Editing a minibinder against an XRE family transcriptional regulator

The target was a bacterial XRE family transcriptional regulator.

Target sequence: MAPPRKNIDLPLPVRRLLRKLGGDIRAARLRRRIPTQIMAERASMSRMTLHKAEKGDPGVSLGNYATILFVLGLHDGLGDIADVKNDPVGQDLEEENLPQRIRRPGKSSGKKAAS

Starting binder sequence: DMIDLMEDLLDDASVFLRRAMASSGEEKRQNFEFALSTVLLVIEDHRKYKAKVEKDGKMDPKGKKEALAGLKKIKKEIDKFIDAYIKAVNQ

In silico complex, binder last:
């Protein structure tokens, strides 16, 4: 087995997510009729870096991905990914730590068995 | 790597060419322009990378052979694209 050269060892779902993101970025660029050289210039990166991003390369920085999304006008959702409004597990954990309440039995997690 | 970059650029050029053939007016003209500028970039990248591979005394022989084979494939793809582009523009 040859050792990985530049590949970052990622969980399979993460690798697939990045590959999808890269493909979606390329599709969005092409829908907007932006050639690679113009996109790279607008995003202040080399054509090779943009190419790696469009392949979902995990070595491309989050800042570079965010900048690409900004140039495409698709960056707004990035700011909301970990927002508390999108984190029901975290909300439930914080509610369990409230001083007046220990836990609401089964109400917010009605799918769980009553223990 | 540079071969994958050139292949993806050729795919981009093909997208622009197909859109040019499916559109009219300024949109058609703009897509033809993008298709051409993209393949011209591939031609330049191909020439530069081929020179670099042939000049590089530190590249292992197997890697050099694979790079030259990839460059030959890219050359054929460029030629096919140019033929298709010329036919489309002359319609």
């Amino acid at each position: 087995m040859a050792p990985p050269r530049k590949n970052i060892d990622l969980p399979l779902p993460v690798r697939r997510l990045l590959r999808k993101l890269g493909g979606d970025i390329r599709a969005a660029r092409l829908r907007r009729r932006i050639p690679t050289q113009i996109m790279a210039e607008r995003a202040s990166m080399s054509r090779m870096t943009l190419h790696k991003a469009e392949k979902g390369d995990p070595g491309v920085s989050l800042g570079n991905y965010a900048t690409i999304l900004f140039v495409l006008g698709l960056h707004d959702g990035l700011g909301d990914i970990a927002d508390v409004k999108n984190d029901p597990v975290g909300q439930d954990l914080e509610e369990e730590n409230l001083p007046q309440r220990i836990r609401r039995p089964g109400k917010s997690s009605g799918k769980k068995a009553a223990s | 790597d540079m071969i994958d970059l050139m292949e993806d650029l050729l795919d981009d050029a093909s997208v622009f060419l197909r859109r040019a053939m499916a559109s009219s007016g300024e949109e058609k003209r703009q897509n033809f322009e993008f298709a051409l500028s993209t393949v011209l970039l591939v031609i330049e990248d191909h020439r530069k990378y081929k020179a670099k591979v042939e000049k590089d005394g530190k590249m292992d022989p197997k890697g050099k052979k694979e790079a030259l084979a990839g460059l030959k494939k890219i050359k054929k793809e460029i030629d096919k694209f140019i033929d298709a582009y010329i036919k489309a523009v002359n319609q």

Every binding outcome here was computed from predicted structures, and nothing was measured.

Trial 1. The edit D4R reversed a charge in the binder's first helix, where D4 had only grazed target H51. The variant was predicted to bind more loosely than the starting design, which remained the current lead. R4 made the same faint contact with that histidine, so the contacts did not explain the loss.

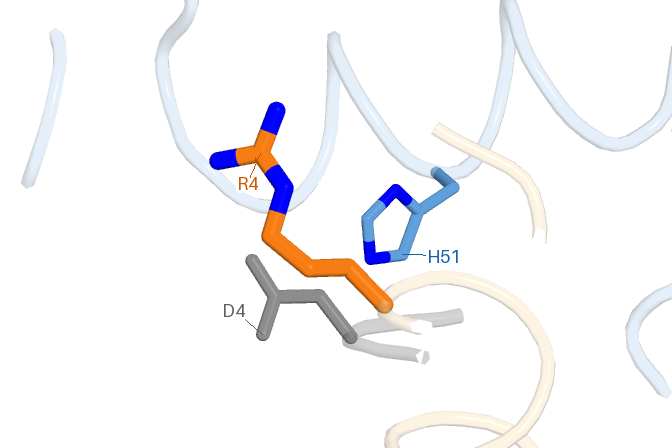
Binder edit D4R beside target H51, with the old side chain in gray, the new one in orange and the target residue in blue. The close-ups each come from a single predicted structure, whose polar contacts are dashed; the text follows the consensus of the predictions, so the two can differ.

Trial 2. D1L and D45A were made together. Binder D1, in a loop, had brushed target M48 and H51, while D45, in the binder's second helix, had formed a salt bridge with target R47. The pair was modelled as a strongly affinity-reducing change and was dropped. The binder could no longer be placed reliably on the target. Losing the salt bridge was a plausible cause, though this trial could not separate the edits.

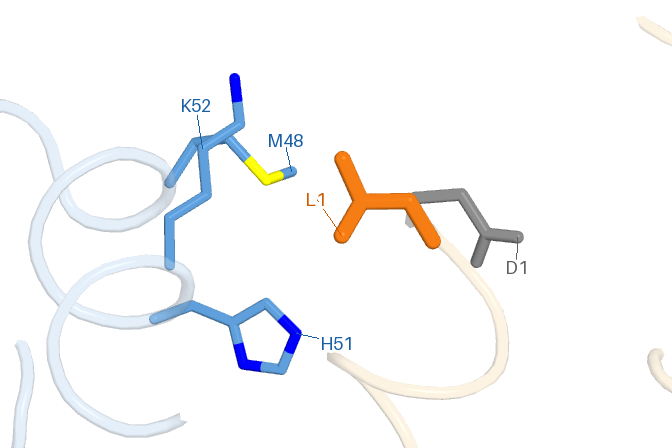
Binder edit D1L with target M48, H51 and K52.

Trial 3. E77L replaced a glutamate in the binder's third helix that had no lasting contact with the target. Given this edit, binding was expected to be essentially unaltered, and E77 was retained. L77 did not engage the target either, which probably explained the indifference, although binder E27 stopped resting against target R33.

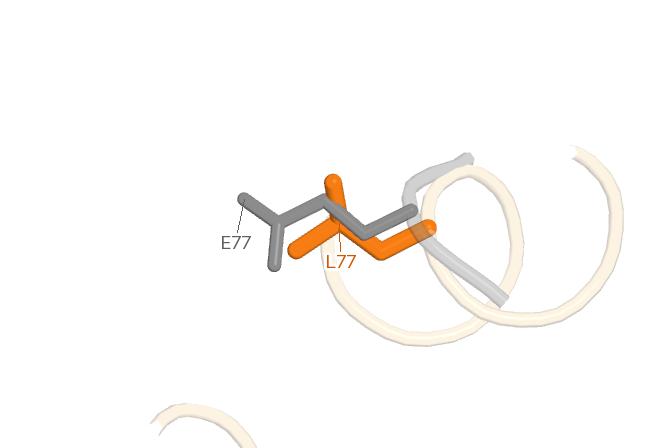
Binder edit E77L, with no target residue near enough to be drawn.

Trial 4. L9P changed a first-helix leucine that had rested against target T36. Following this edit, the binder was predicted to hold the target far less tightly, and the current lead stood. No dependable bound arrangement emerged. Proline lacks the backbone NH that helical hydrogen bonding needs, so it may have distorted the helix as well as removing the leucine's contact.

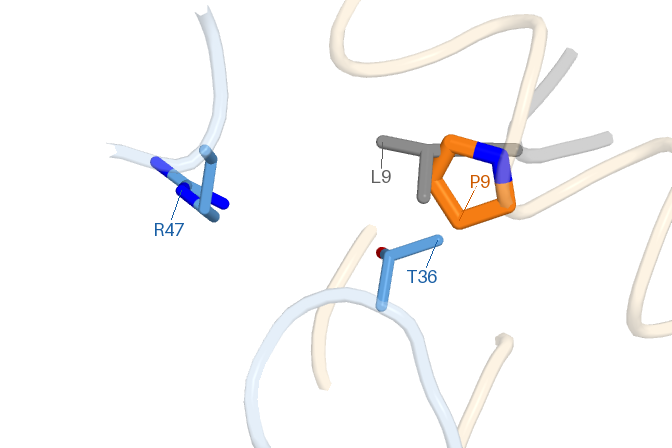
Binder edit L9P with target T36 and R47.

Trial 5. D45L put leucine in place of the aspartate that had paired with target R47. Predicted binding was far looser than for the current lead, and the edit was discarded. As in trial 2, the binder found no reliable position, but this time an edit at position 45 was enough by itself. Leucine branches much as aspartate does but is uncharged, which suggested that the acidic group mattered.

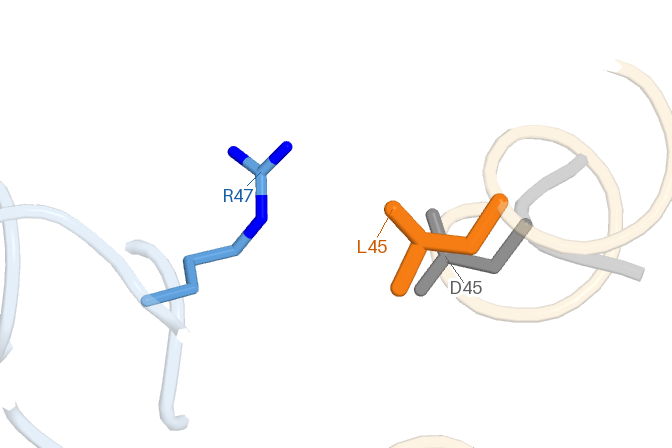
Binder edit D45L with target R47.

Trial 6. D12Q altered a first-helix aspartate that had formed salt bridges with target R26 and R29, hydrogen-bonded to target T36 and leaned on target L30. In the modelled complex this was an affinity-reducing change, and it was not kept. Q12 hydrogen-bonded to target R29 and T36, but a neutral amide probably suited the arginines less well than a carboxylate. Binder D8 also traded its bonds to target H51 and K55 for a salt bridge with target R26, and came near the like-charged target E54.

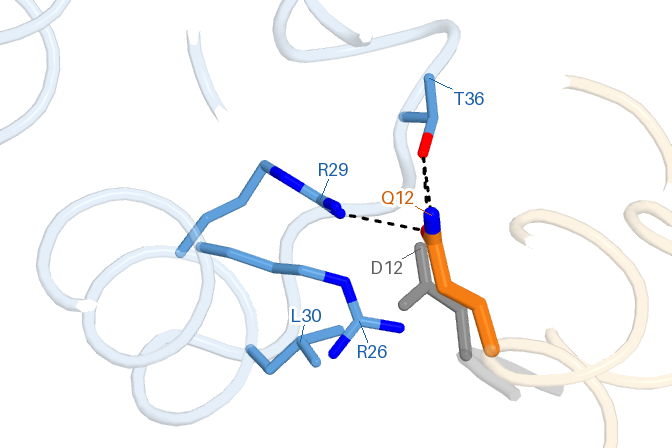
Binder edit D12Q with target R26, R29, L30 and T36.

Trial 7. F34N exchanged a second-helix aromatic ring, which had lain against target R33 and P35, for a small amide. With this edit, binding was expected to improve, and the variant became the current lead. N34 still touched target P35 and now hydrogen-bonded to the backbone of target R33. Binder Q30 also settled against that arginine and hydrogen-bonded to it, while binder M2 left target M48. The gain plausibly came from giving this target loop polar partners, which a phenyl ring could not supply.

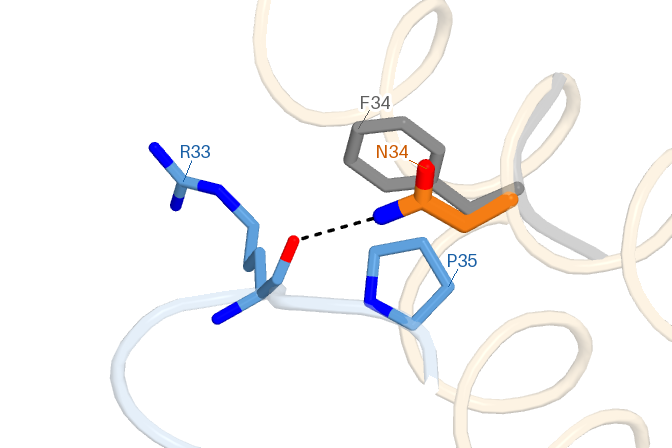
Binder edit F34N with target R33 and P35.

Trial 8. D8S shortened a first-helix residue that had lain against target H51, hydrogen-bonded to it and formed a salt bridge with target K55. After this edit, the binder was predicted to bind more tightly, and D8S joined F34N in the current lead. S8 kept only the hydrogen bond to the histidine, while binder S37 gained one to target Q37. The salt bridge was apparently dispensable, and the smaller side chain may have let the helices settle more favorably.

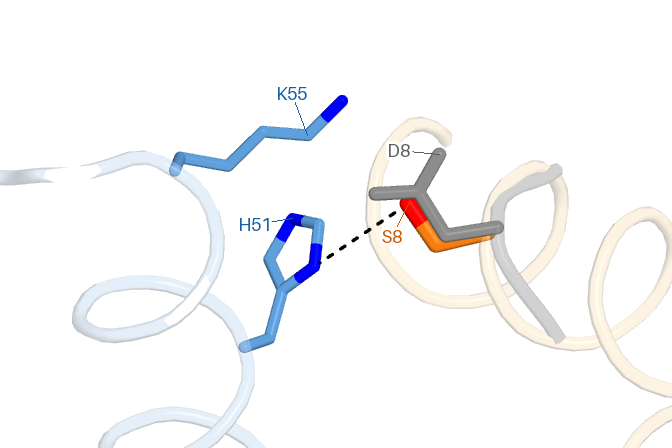
Binder edit D8S with target H51 and K55.

Trial 9. F16I replaced a first-helix ring that had nestled among target L30, R33 and P35. The variant was computed to bind much more loosely than the current lead and was set aside. I16 made no lasting target contact. Hydrogen bonds from binder D12 to target T36 and from binder Q30 to target R33 disappeared. Target R33 gained a salt bridge with binder E27 but also met the like charge of binder R19. Isoleucine probably lacked the reach and flat face needed to fill this patch.

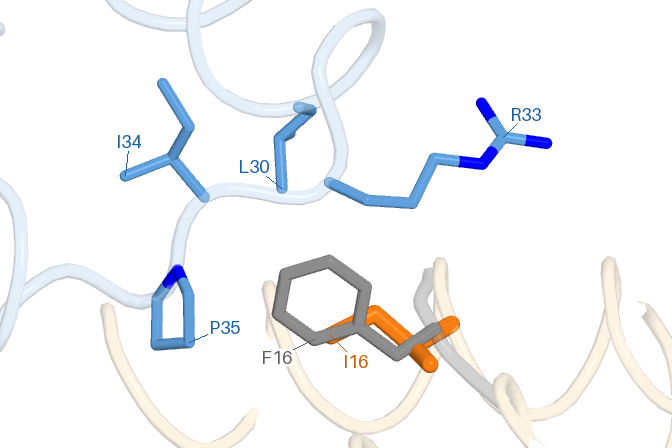
Binder edit F16I with target L30, R33, I34 and P35.

Trial 10. R19F and L41A came together. R19, in the binder's first helix, had touched target L30 and hydrogen-bonded to its backbone, while L41, in the second, had lain against target Q37 and R47. The pair was predicted to be affinity-enhancing, and both edits entered the current lead. F19 rested on target R33, and A41 only skimmed target R47. Binder E27 went from packing against target R33 to forming a salt bridge with it, and binder Q30 let go of that arginine. An aromatic ring can sit favorably against arginine, and removing a positive charge from this neighborhood may also have helped, but neither edit could be credited alone.

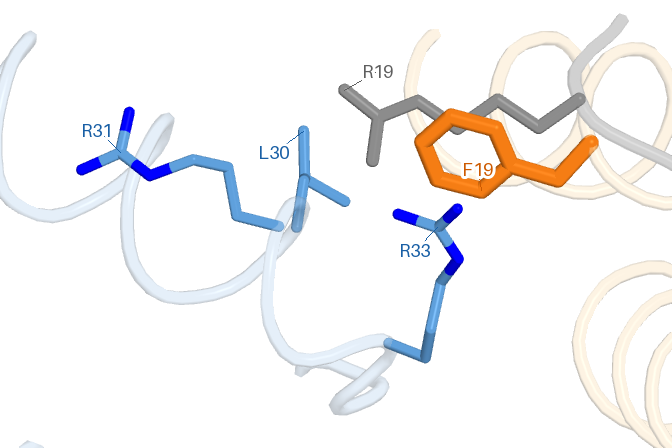
Binder edit R19F with target L30, R31 and R33.

Trial 11. L5F enlarged a first-helix side chain that had sat against target M48 and H51. Given this edit, expected binding was about the same, so L5 stayed. F5 kept those partners and also reached target R47, while binder F19 picked up target L30. The position seemed to have room for a ring, but the added contacts brought no clear predicted benefit.

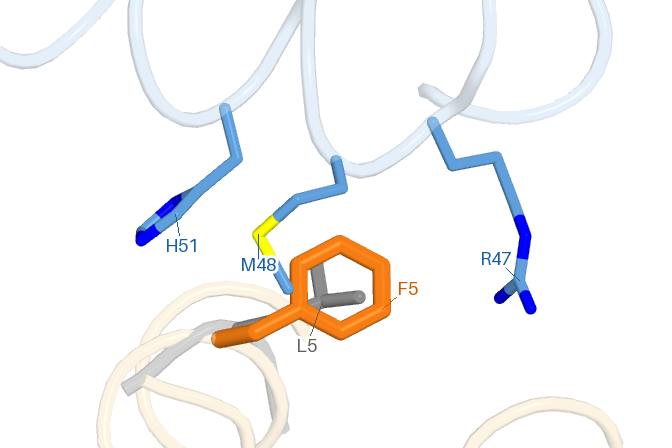
Binder edit L5F with target R47, M48 and H51.

Trial 12. D12N was combined with F19E. Binder D12 had paired with target R26 and R29 and hydrogen-bonded to target T36, and binder F19 had leaned on target R33. Following these edits, the binder was predicted to bind far less tightly, and neither was kept. N12 hydrogen-bonded to target R26 and T36 and touched target L30, but the salt bridges were gone, and E19 found no steady partner. Binder S8 lost its bond to target H51, while binder Q30 returned to target R33. Neutralizing position 12 probably hurt, as in trial 6, though the loss of the ring could have contributed too.

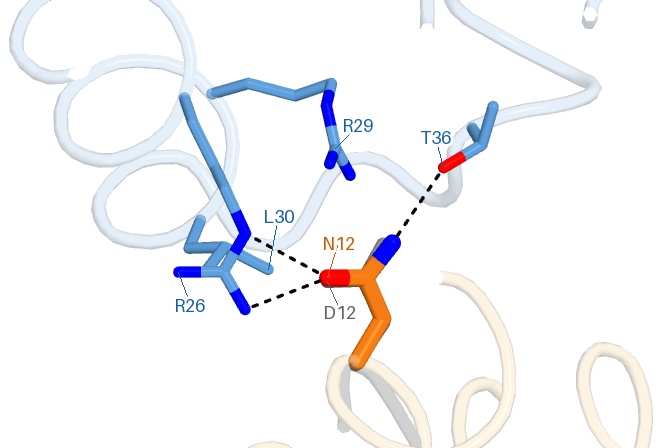
Binder edit D12N with target R26, R29, L30 and T36.

Trial 13. N34S and D45K both changed the binder's second helix, where N34 had bonded to the backbone of target R33 and touched target P35, and D45 had paired with target R47. Modelled binding was far looser than for the current lead, and the pair was rejected. S34 scarcely reached target P35, and K45 only grazed target R47. Binder L9 gained contact with that arginine, while binder D12 lost its hydrogen bond to target T36. Serine may have been too short and lysine repelled, but their shares in the loss were unresolved.

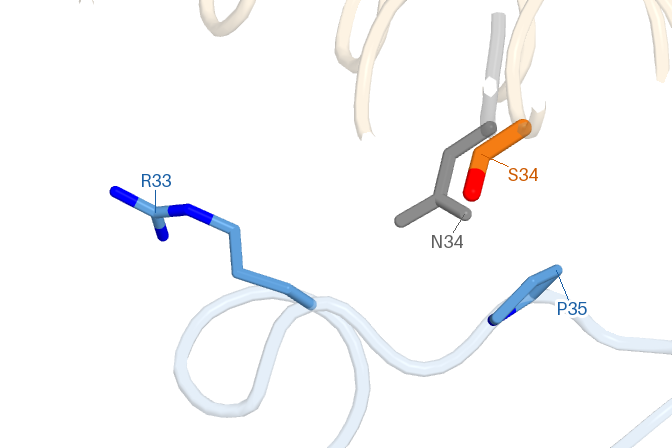
Binder edit N34S with target R33 and P35.

Trial 14. D45P substituted proline for the salt-bridge partner of target R47. In the predicted complex this was a strongly affinity-reducing change, and D45 was retained. P45 made only glancing contact with the arginine. Proline may have strained the helix, but loss of the negative charge was the simplest explanation common to alanine, leucine, lysine and proline here.

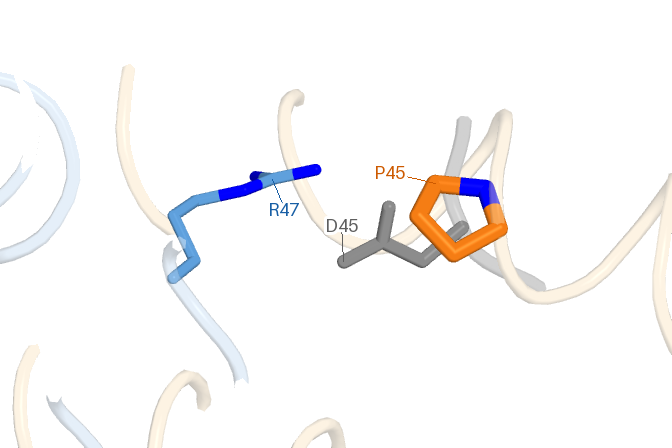
Binder edit D45P with target R47.

Trial 15. V15T introduced a hydroxyl at a first-helix position where valine had touched target L30. With this edit, binding was expected to be about unchanged, and the current lead kept V15. T15 made the same contact, probably because threonine has nearly the same size and branched shape.

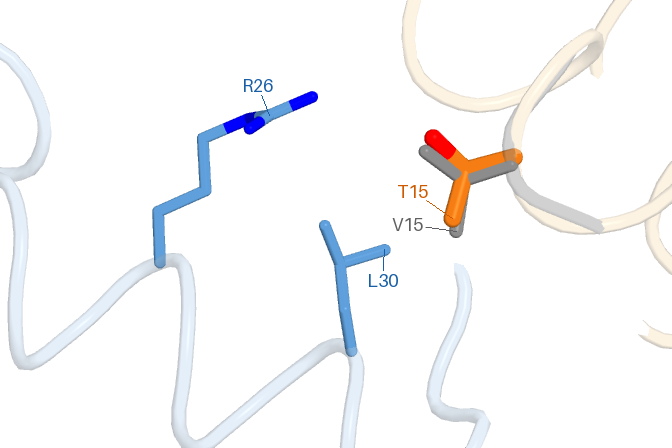
Binder edit V15T with target R26 and L30.

Trial 16. F16V put valine in place of the ring lying against target L30, R33 and P35. After this edit, the binder was predicted to bind much less tightly, and F16 stayed. V16 only brushed target L30, binder V15 lost contact with that leucine, and binder N34 lost its bond to the backbone of target R33. Together with F16I, this suggested that a smaller, branched hydrophobic residue could neither fill the site nor hold neighboring contacts in place.

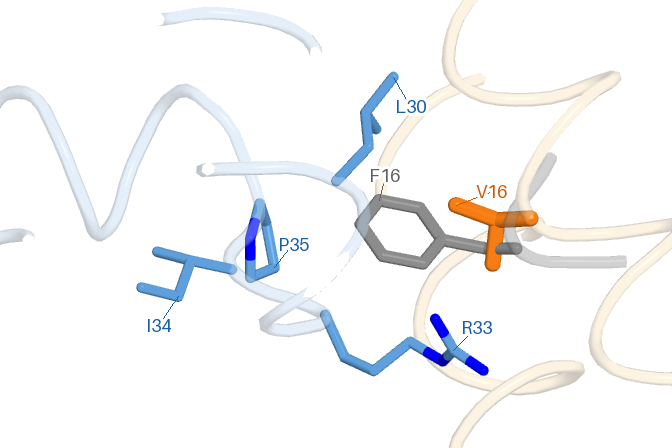
Binder edit F16V with target L30, R33, I34 and P35.

The best design overall came from trial 10 and carried D8S, R19F, F34N and L41A. It was predicted to bind far better than the starting design, and its interface was modelled with confidence.

Final binder sequence: DMIDLMESLLDDASVFLRFAMASSGEEKRQNFENALSTVLAVIEDHRKYKAKVEKDGKMDPKGKKEALAGLKKIKKEIDKFIDAYIKAVNQ

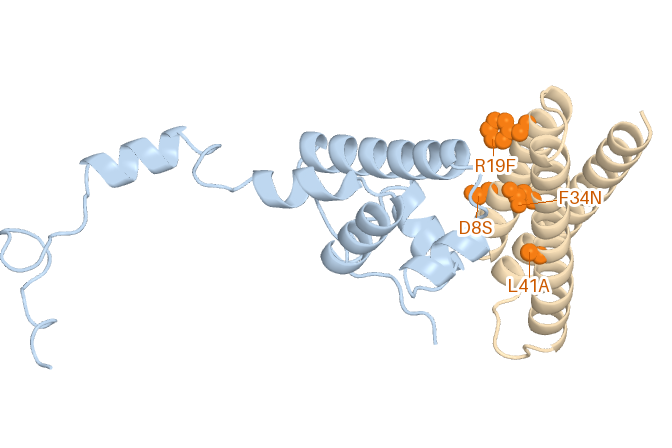
The whole final complex, with the target in pale blue, the binder in pale orange and the side chains changed by D8S, R19F, F34N and L41A as orange spheres.

Against this arginine-rich site, the predictions favored a binder with an aromatic ring flanked by acidic anchors. Binder F16 covered target L30, R33 and P35, binder D12 paired with target R26 and R29, and binder D45 paired with target R47. Every variant that changed one of these binder residues lost predicted affinity.

Around that core, the predictions favored small polar side chains: asparagine at binder position 34 for the backbone of target R33, and serine at position 8 for target H51. Phenylalanine at 19 and alanine at 41 were favored as a pair, with binder F19 and E27 both engaging target R33. Binder L5, L9 and V15 supplied further packing. Phenylalanine at 5, threonine at 15 and, away from the interface, leucine at 77 were tolerated without clear gain.

The predictions argued against neutral amides at binder position 12, smaller branched residues at 16, removal or reversal of the charge at 45, and proline at 9 or 45 in the contacting helices. Arginine at 4 was also disfavored, for no evident reason, while glutamate at 19 and serine at 34 appeared only in unfavorable pairs and were never tested alone.